Engineer: What is the starting design, and how does it sit on the core-binding domain of the tyrosine recombinase XerC from Rickettsia africae?

Target: TSIQALINKWQKYLVLQRNYSNHTVISYNNDLKHFLEFMNYYNSELVTINHIKTADIRLIRSWLAKRNCDNFTASSISRGLSAVKNFYRFLE

Starting minibinder, 89 residues: SPEEARPLTRIQRVGLIIDLEYINVEIESARRTVPKAQKEAVYQQKKAELEALLAKAQAAGFTEAVAVAQEFLAKLEEFKNEPAPDELQ

A model of the two together, with the target as the first chain:
């Protein structure tokens, strides 16, 4: 299963099963996109299913450190974590 | 319980790390925003959350998550013992 196929299924899950507003779905999509783009950077290659399964504390802390350095607010960082948390719950 | 002894899948391991980091971001935010009057309630809530995740990590033998949970519990104790924002000059 491709990464895009998983994202598409997750987006349908957000709308159809969780009944999230369009604004929340868009925000969550953007947050996940930024996380996956960070994974591309961190791993020096396009993100794979294996990268998603094997993300560790060092990767997650590096991502959060970059967002802090980029002056994202605490609420924005928390929302980004909520989106990624939701995605991983969906994958379980 | 059976769930407490159950090993974690790779996805569940990442989810546990994310849960821990989410609480840590909330603790850091609380250090800057939670007034004295609400501090004990926030402390008790975050402590319960971290202790539940610690127990889950311990039951799964996920030593890296155990270390992270312990680190964040220590940080939460600092939060408890430091002045609240409305107490600063």
């Amino acid at each position: 299963t491709s990464i895009q196929a998983l994202i598409n299924k997750w987006q349908k899950y957000l709308v159809l099963q969780r009944n999230y507003s369009n604004h929340t779905v868009i925000s969550y999509n953007n947050d996940l996109k930024h996380f996956l783009e960070f994974m591309n950077y961190y791993n020096s290659e396009l993100v794979t299913i294996n990268h998603i399964k094997t993300a560790d504390i060092r990767l997650i802390r590096s991502w959060l450190a970059k967002r802090n350095c980029d002056n994202f607010t605490a609420s924005s960082i928390s929302r980004g974590l909520s989106a990624v948390k939701n995605f991983y719950r969906f994958l379980e | 319980s059976p769930e407490e002894a159950r090993p974690l899948t790779r996805i569940q391991r990442v989810g546990l790390i994310i849960d821990l980091e989410y609480i840590n971001v909330e603790i850091e935010s609380a250090r800057r925003t939670v007034p004295k009057a609400q501090k004990e309630a926030v402390y008790q809530q975050k402590k319960a959350e971290l202790e539940a995740l610690l127990a889950k990590a311990q039951a799964a033998g996920f030593t890296e998550a155990v270390a992270v949970a312990q680190e964040f519990l220590a940080k939460l104790e600092e939060f408890k013992n430091e002045p609240a924002p409305d107490e600063l000059q």

Analyst: Every structure and binding outcome here is predicted, not measured. The binder lays helix 1 along the target. At one end, binder I11 and V14 meet target Y88. In the middle, binder I17 rests on target D56, I57 and I60, and binder I18 on target V84, K85 and Y88. Salt bridges join binder D19 to target K85 and R89, and binder E21 to target R61. The binder's helix 3 adds V68 and E71.

Engineer: Binder Y22 rests on target S78. Is Y22W affinity-enhancing, affinity-reducing or neutral?

Analyst: Affinity-reducing, in the prediction. Tryptophan touches target S78, L81 and S82, but binder I18 leaves target V84 and binder D19 loses its bridge to target K85. The larger ring may unsettle its neighbours.

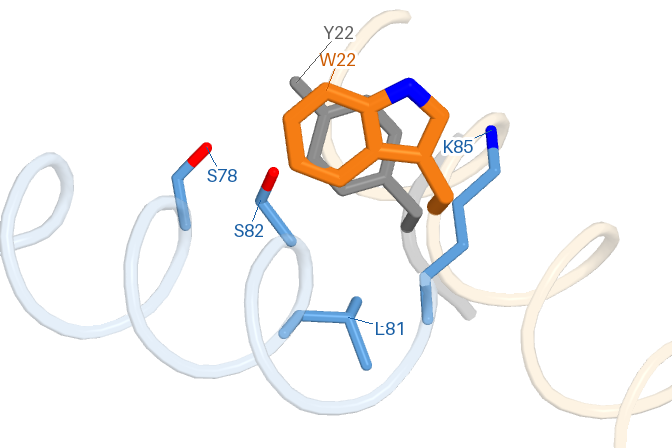
Y22W beside target S78, L81, S82 and K85, with the old side chain gray, the new one orange and target residues blue. Each close-up shows one of several predicted models, with close polar atoms joined by dashes; some don't hold up in repeat predictions, and the text doesn't count them.

Engineer: Binder R10 lies against target K53. If I introduce R10Y with Y22F, does binding go down?

Analyst: No, predicted binding holds about steady. Binder Y10 touches target K53 and Y88, and binder F22 covers target S78, L81 and S82. Binder I11 and Q12 lose contacts, which may cancel the gains.

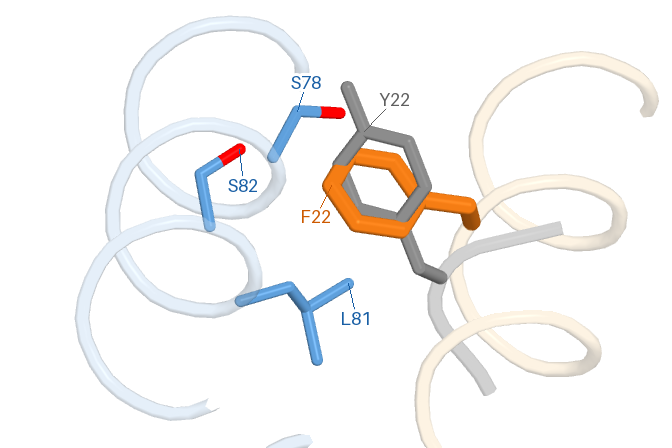
Y22F beside target S78, L81 and S82.

Engineer: Binder I11 nestles among target K53, Y88, L91 and E92. Is the I11T mutant tighter or looser than the start?

Analyst: Neither, as modelled. Threonine keeps target Y88 and E92, and both it and binder T9 hydrogen-bond to the latter. Those bonds plausibly make up for the lost packing.

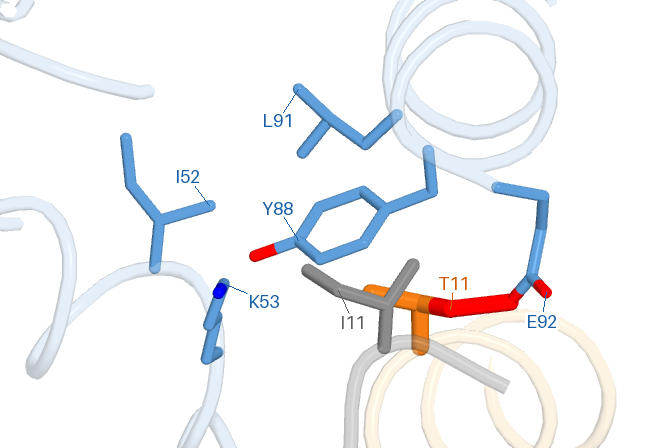
I11T among target K53, Y88, L91 and E92.

Engineer: Binder V14 contacts target A55 and Y88. How would you categorise V14W together with R10L?

Analyst: Strongly affinity-reducing, by prediction. Leucine stays on target K53, while tryptophan adds target F35, I60 and a hydrogen bond to the A55 backbone. Binder I11 and Q12 lose contacts, so the ring may be too bulky, though neither mutation is isolated.

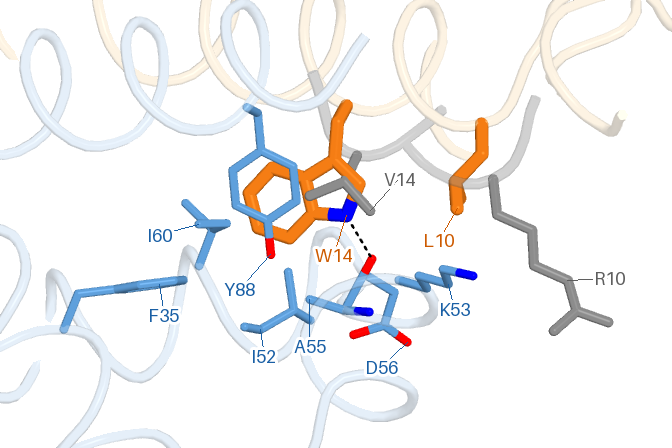
V14W and R10L near target F35, K53, A55, I60 and Y88.

Engineer: Binder Q12 touches target E92, and binder V25 only grazes the area around target S78. With Q12Y, Y22Q and V25L, does binding go down?

Analyst: Yes, predicted binding drops. Binder Q22 hydrogen-bonds to target S82 and the S78 backbone, and binder L25 reaches target S78, but binder Y12 hardly meets target E92. The new polar bonds may not repay the cost of shedding water.

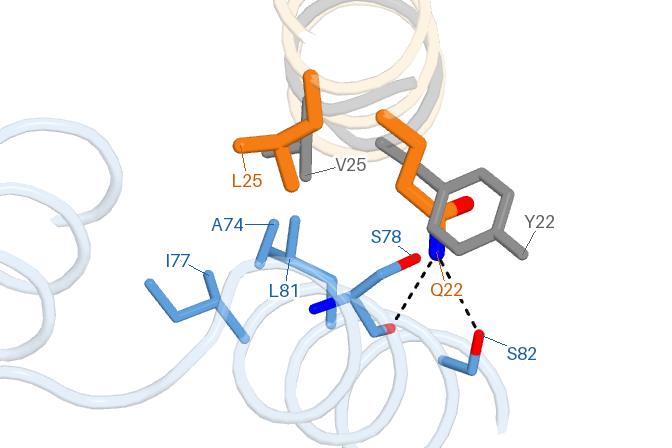
Y22Q and V25L near target A74, I77, S78, L81 and S82.

Engineer: Binder S29, farther along helix 1, has no stable target contact. Is a mutant with R10H, V14E and S29L tighter or looser?

Analyst: It is predicted to be far looser, and no reliable bound arrangement emerges. A charge buried at the hydrophobic site of binder V14 is a plausible cause, but there are no contacts to confirm it.

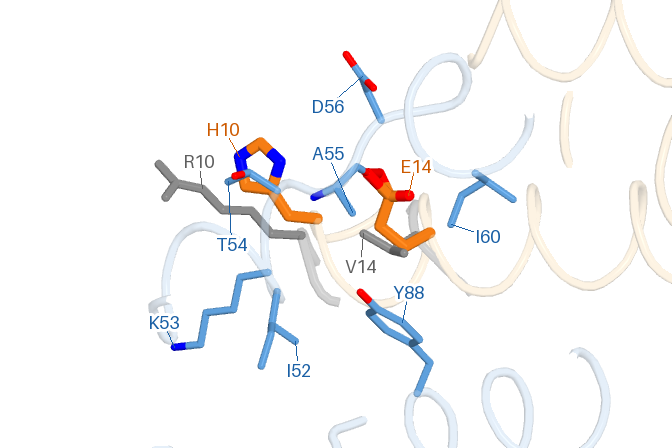
V14E and R10H with target K53, A55, I60 and Y88.

Engineer: Binder D19 pairs with target K85 and R89. Which category does D19E fall in?

Analyst: Slightly affinity-enhancing in the prediction, so it replaces the start as the current lead. Glutamate keeps the bridge to target R89 and lies against target K85. Its extra methylene may suit the spacing better.

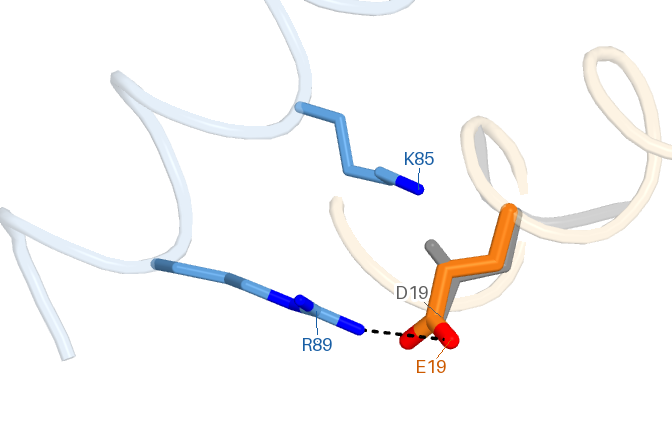
D19E beside target K85 and R89.

Engineer: Binder I11 and Q12 both touch target E92. If I add I11S and Q12E, does binding go down?

Analyst: Yes, computed binding falls sharply. Serine hydrogen-bonds to target E92 and the Y88 backbone, but binder E12 puts a negative charge beside target E92, and binder E19 loses its salt bridge. Repulsion and reduced packing could both contribute.

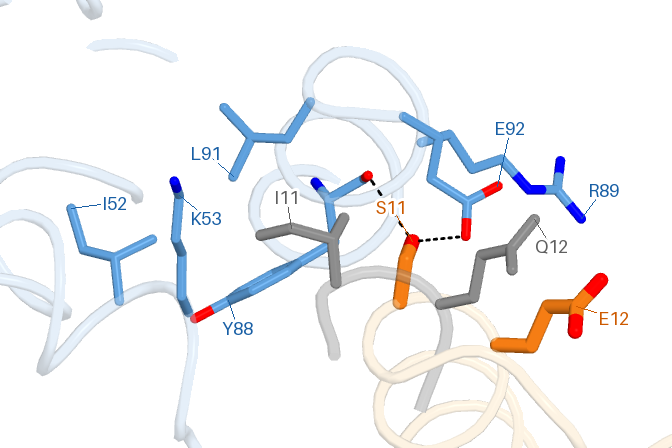
I11S and Q12E near target K53, Y88, R89, L91 and E92.

Engineer: Binder I17 sits on target D56, I57 and I60, while binder Y22 now only skims the target. Against the current lead, is I11Q with I17Y and Y22K tighter or looser?

Analyst: Much looser, as predicted. Binder Y17 hydrogen-bonds to target R61, but binder Q11 retains only target Y88 and binder K22 makes little contact. Lost packing around binder position 11 may matter, though the three effects cannot be separated.

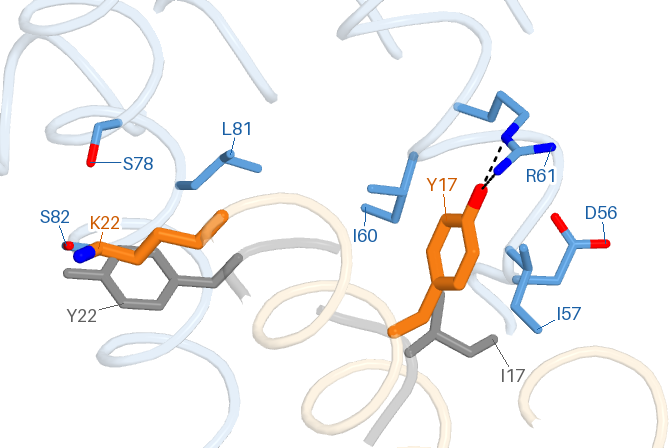
I17Y and Y22K near target I57, I60, R61, S78 and L81.

Engineer: How would you categorise I11S alone, replacing the isoleucine that touches target K53, Y88, L91 and E92?

Analyst: Strongly affinity-reducing in the model, even without Q12E. Serine again hydrogen-bonds to target E92 and the Y88 backbone, but binder V14 leaves target A55 and binder I18 leaves target Y88. Since threonine is tolerated, a branched side chain may help seat this version of the helix.

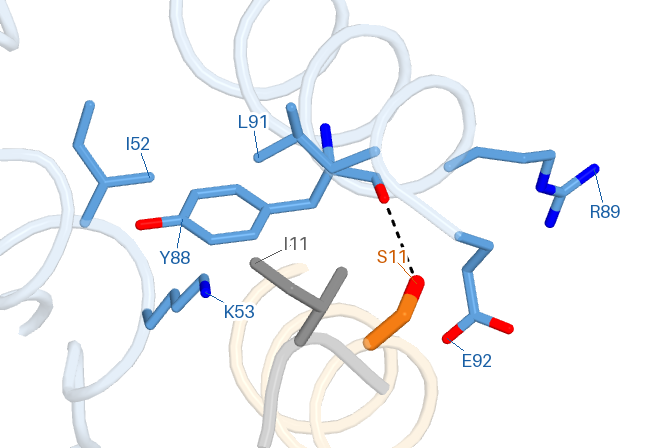
I11S among target K53, Y88, L91 and E92.

Engineer: Binder G15 scarcely reaches target Y88. Does G15W make binding go down?

Analyst: Yes, predicted binding dips slightly. Tryptophan spreads over target K85, Y88 and R89, but binder I18 loses target Y88, and binder E19 shifts its bridge from target R89 to K85. The ring seems to fill space at its neighbours' expense.

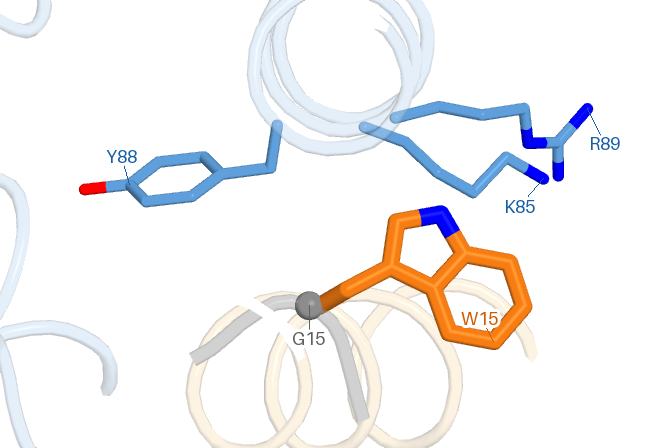
G15W beside target K85, Y88 and R89.

Engineer: Binder E21 bridges to target R61 and lies across target I57, I60 and L64. Is the mutant with R10P, I11S and E21F tighter or looser?

Analyst: Slightly tighter by prediction, and it becomes the current lead. Binder F21 covers those same target residues, binder P10 touches target K53, and binder S11 makes little contact. An aromatic ring plausibly suits this largely hydrophobic patch, but no mutant isolates it. Notice that I11S, so costly alone, is tolerated in this company.

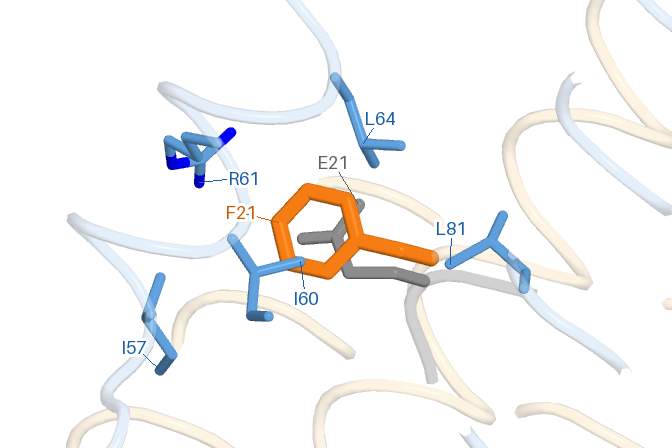
E21F among target I57, I60, R61, L64 and L81.

Engineer: Binder V14 still touches target A55 and Y88, and binder G15 just brushes the latter. What is the category for V14M with G15I?

Analyst: Affinity-enhancing, as computed, and both join the current lead. Methionine keeps valine's partners and adds target I60, while isoleucine meets target K85, Y88, R89 and E92. These medium-sized hydrophobic side chains may fit where tryptophan crowds.

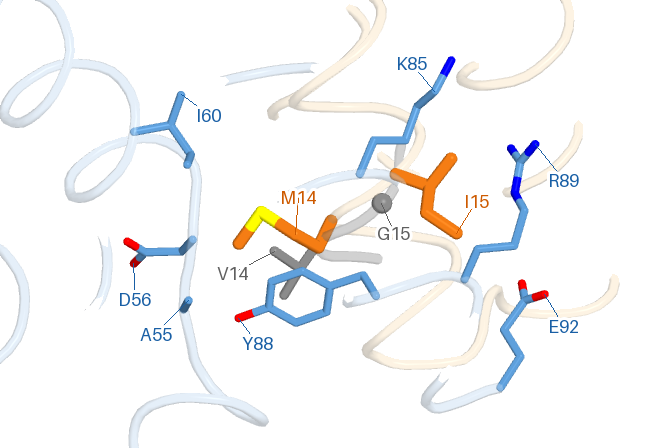
V14M and G15I near target A55, I60, K85, Y88, R89 and E92.

Engineer: Binder I18 now lies on target L81, V84 and K85, and binder R32 grazes target A74. If I introduce I17Y, I18D and R32V, does binding go down?

Analyst: Yes, predicted binding drops steeply, and the binder cannot be placed with confidence. Aspartate facing hydrophobic target residues is a likely cause, although I17Y also appears in another poor mutant and may share the blame.

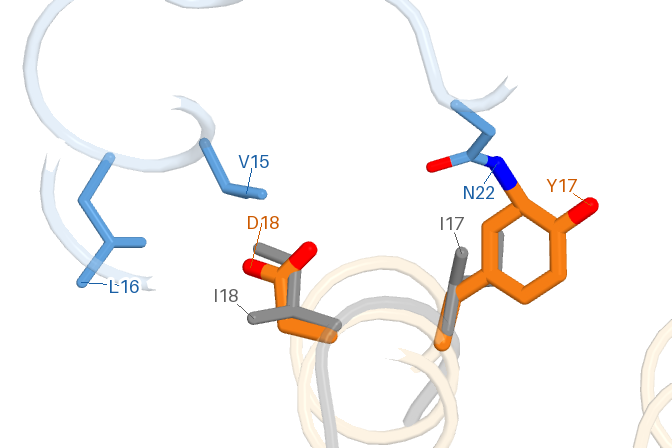
I18D and I17Y near target V15, L16 and N22, with the old binder laid onto the new pose.

Engineer: On helix 3, binder E71 forms a salt bridge with target R61. Is E71W tighter or looser?

Analyst: Neither; modelled affinity roughly matches the current lead, which stays. Tryptophan lies against target R61, so that packing may substitute for the charge pair.

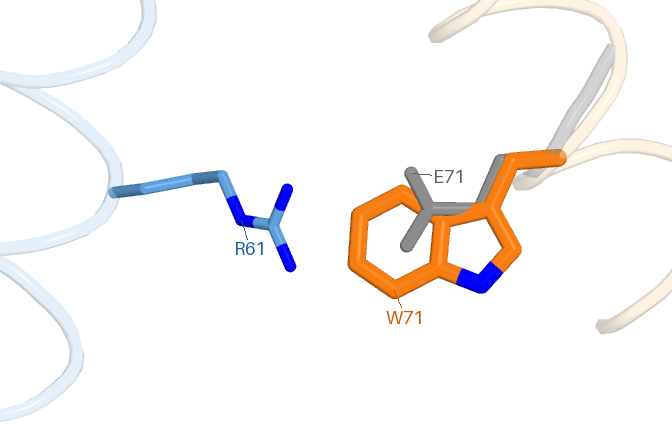
E71W beside target R61.

Engineer: Binder I15 contacts target K85, Y88, R89 and E92, and binder Y22 contacts target S78 and L81. How would you categorise I15G with Y22I?

Analyst: About affinity-neutral in the prediction, so neither is kept. Glycine gives up nearly all that packing, and binder I22 touches target L81. New hydrogen bonds from binder T9 and S11 may compensate. This hints that binder M14 matters more than I15, though Y22I clouds the comparison.

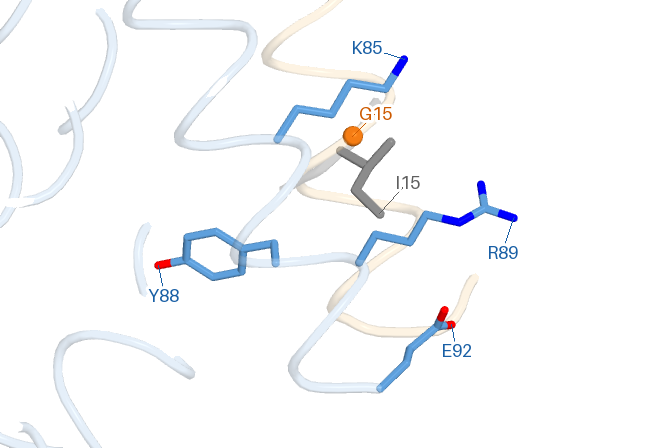
I15G beside target K85, Y88, R89 and E92.

Engineer: Which design is best overall?

Analyst: The one carrying R10P, I11S, V14M, G15I, D19E and E21F. It is predicted to bind far better than the start, with a confidently modelled interface.

Final sequence: SPEEARPLTPSQRMILIIELFYINVEIESARRTVPKAQKEAVYQQKKAELEALLAKAQAAGFTEAVAVAQEFLAKLEEFKNEPAPDELQ

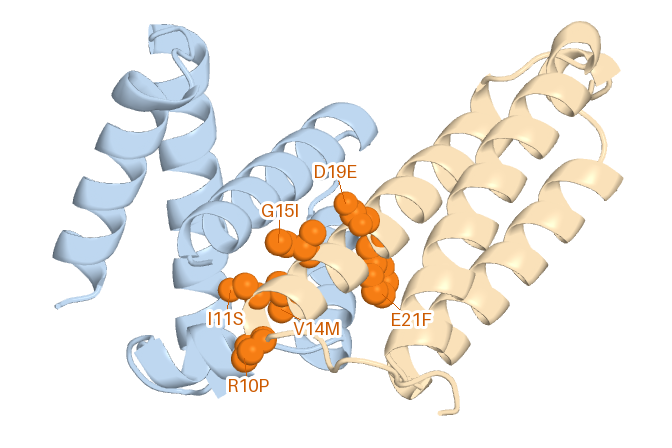
The final complex, with the target pale blue, the binder pale orange and side chains that differ from the start as orange spheres.

Engineer: What does this target want from a binder?

Analyst: The predictions favor a hydrophobic face on helix 1. Binder M14, I17 and F21 surround target I60, binder I18 covers target L81 and V84, and binder M14 and I15 meet target Y88, though I15 may be dispensable. Beside that face, binder position 19 pairs with target K85 and R89, with glutamate slightly ahead of aspartate. Binder position 71 accepts either glutamate or tryptophan against target R61.

They disfavor tryptophan at binder position 22 and, mildly, at 15. Combined mutations also warn, less directly, against tryptophan at 14, tyrosine at 17, acids at 14 or 18, and an acid at 12 beside target E92. Serine at binder position 11 is tolerated only in designs that also carry P10 and F21. Added contacts or hydrogen bonds are no guarantee of better predicted binding when neighbouring residues lose their packing.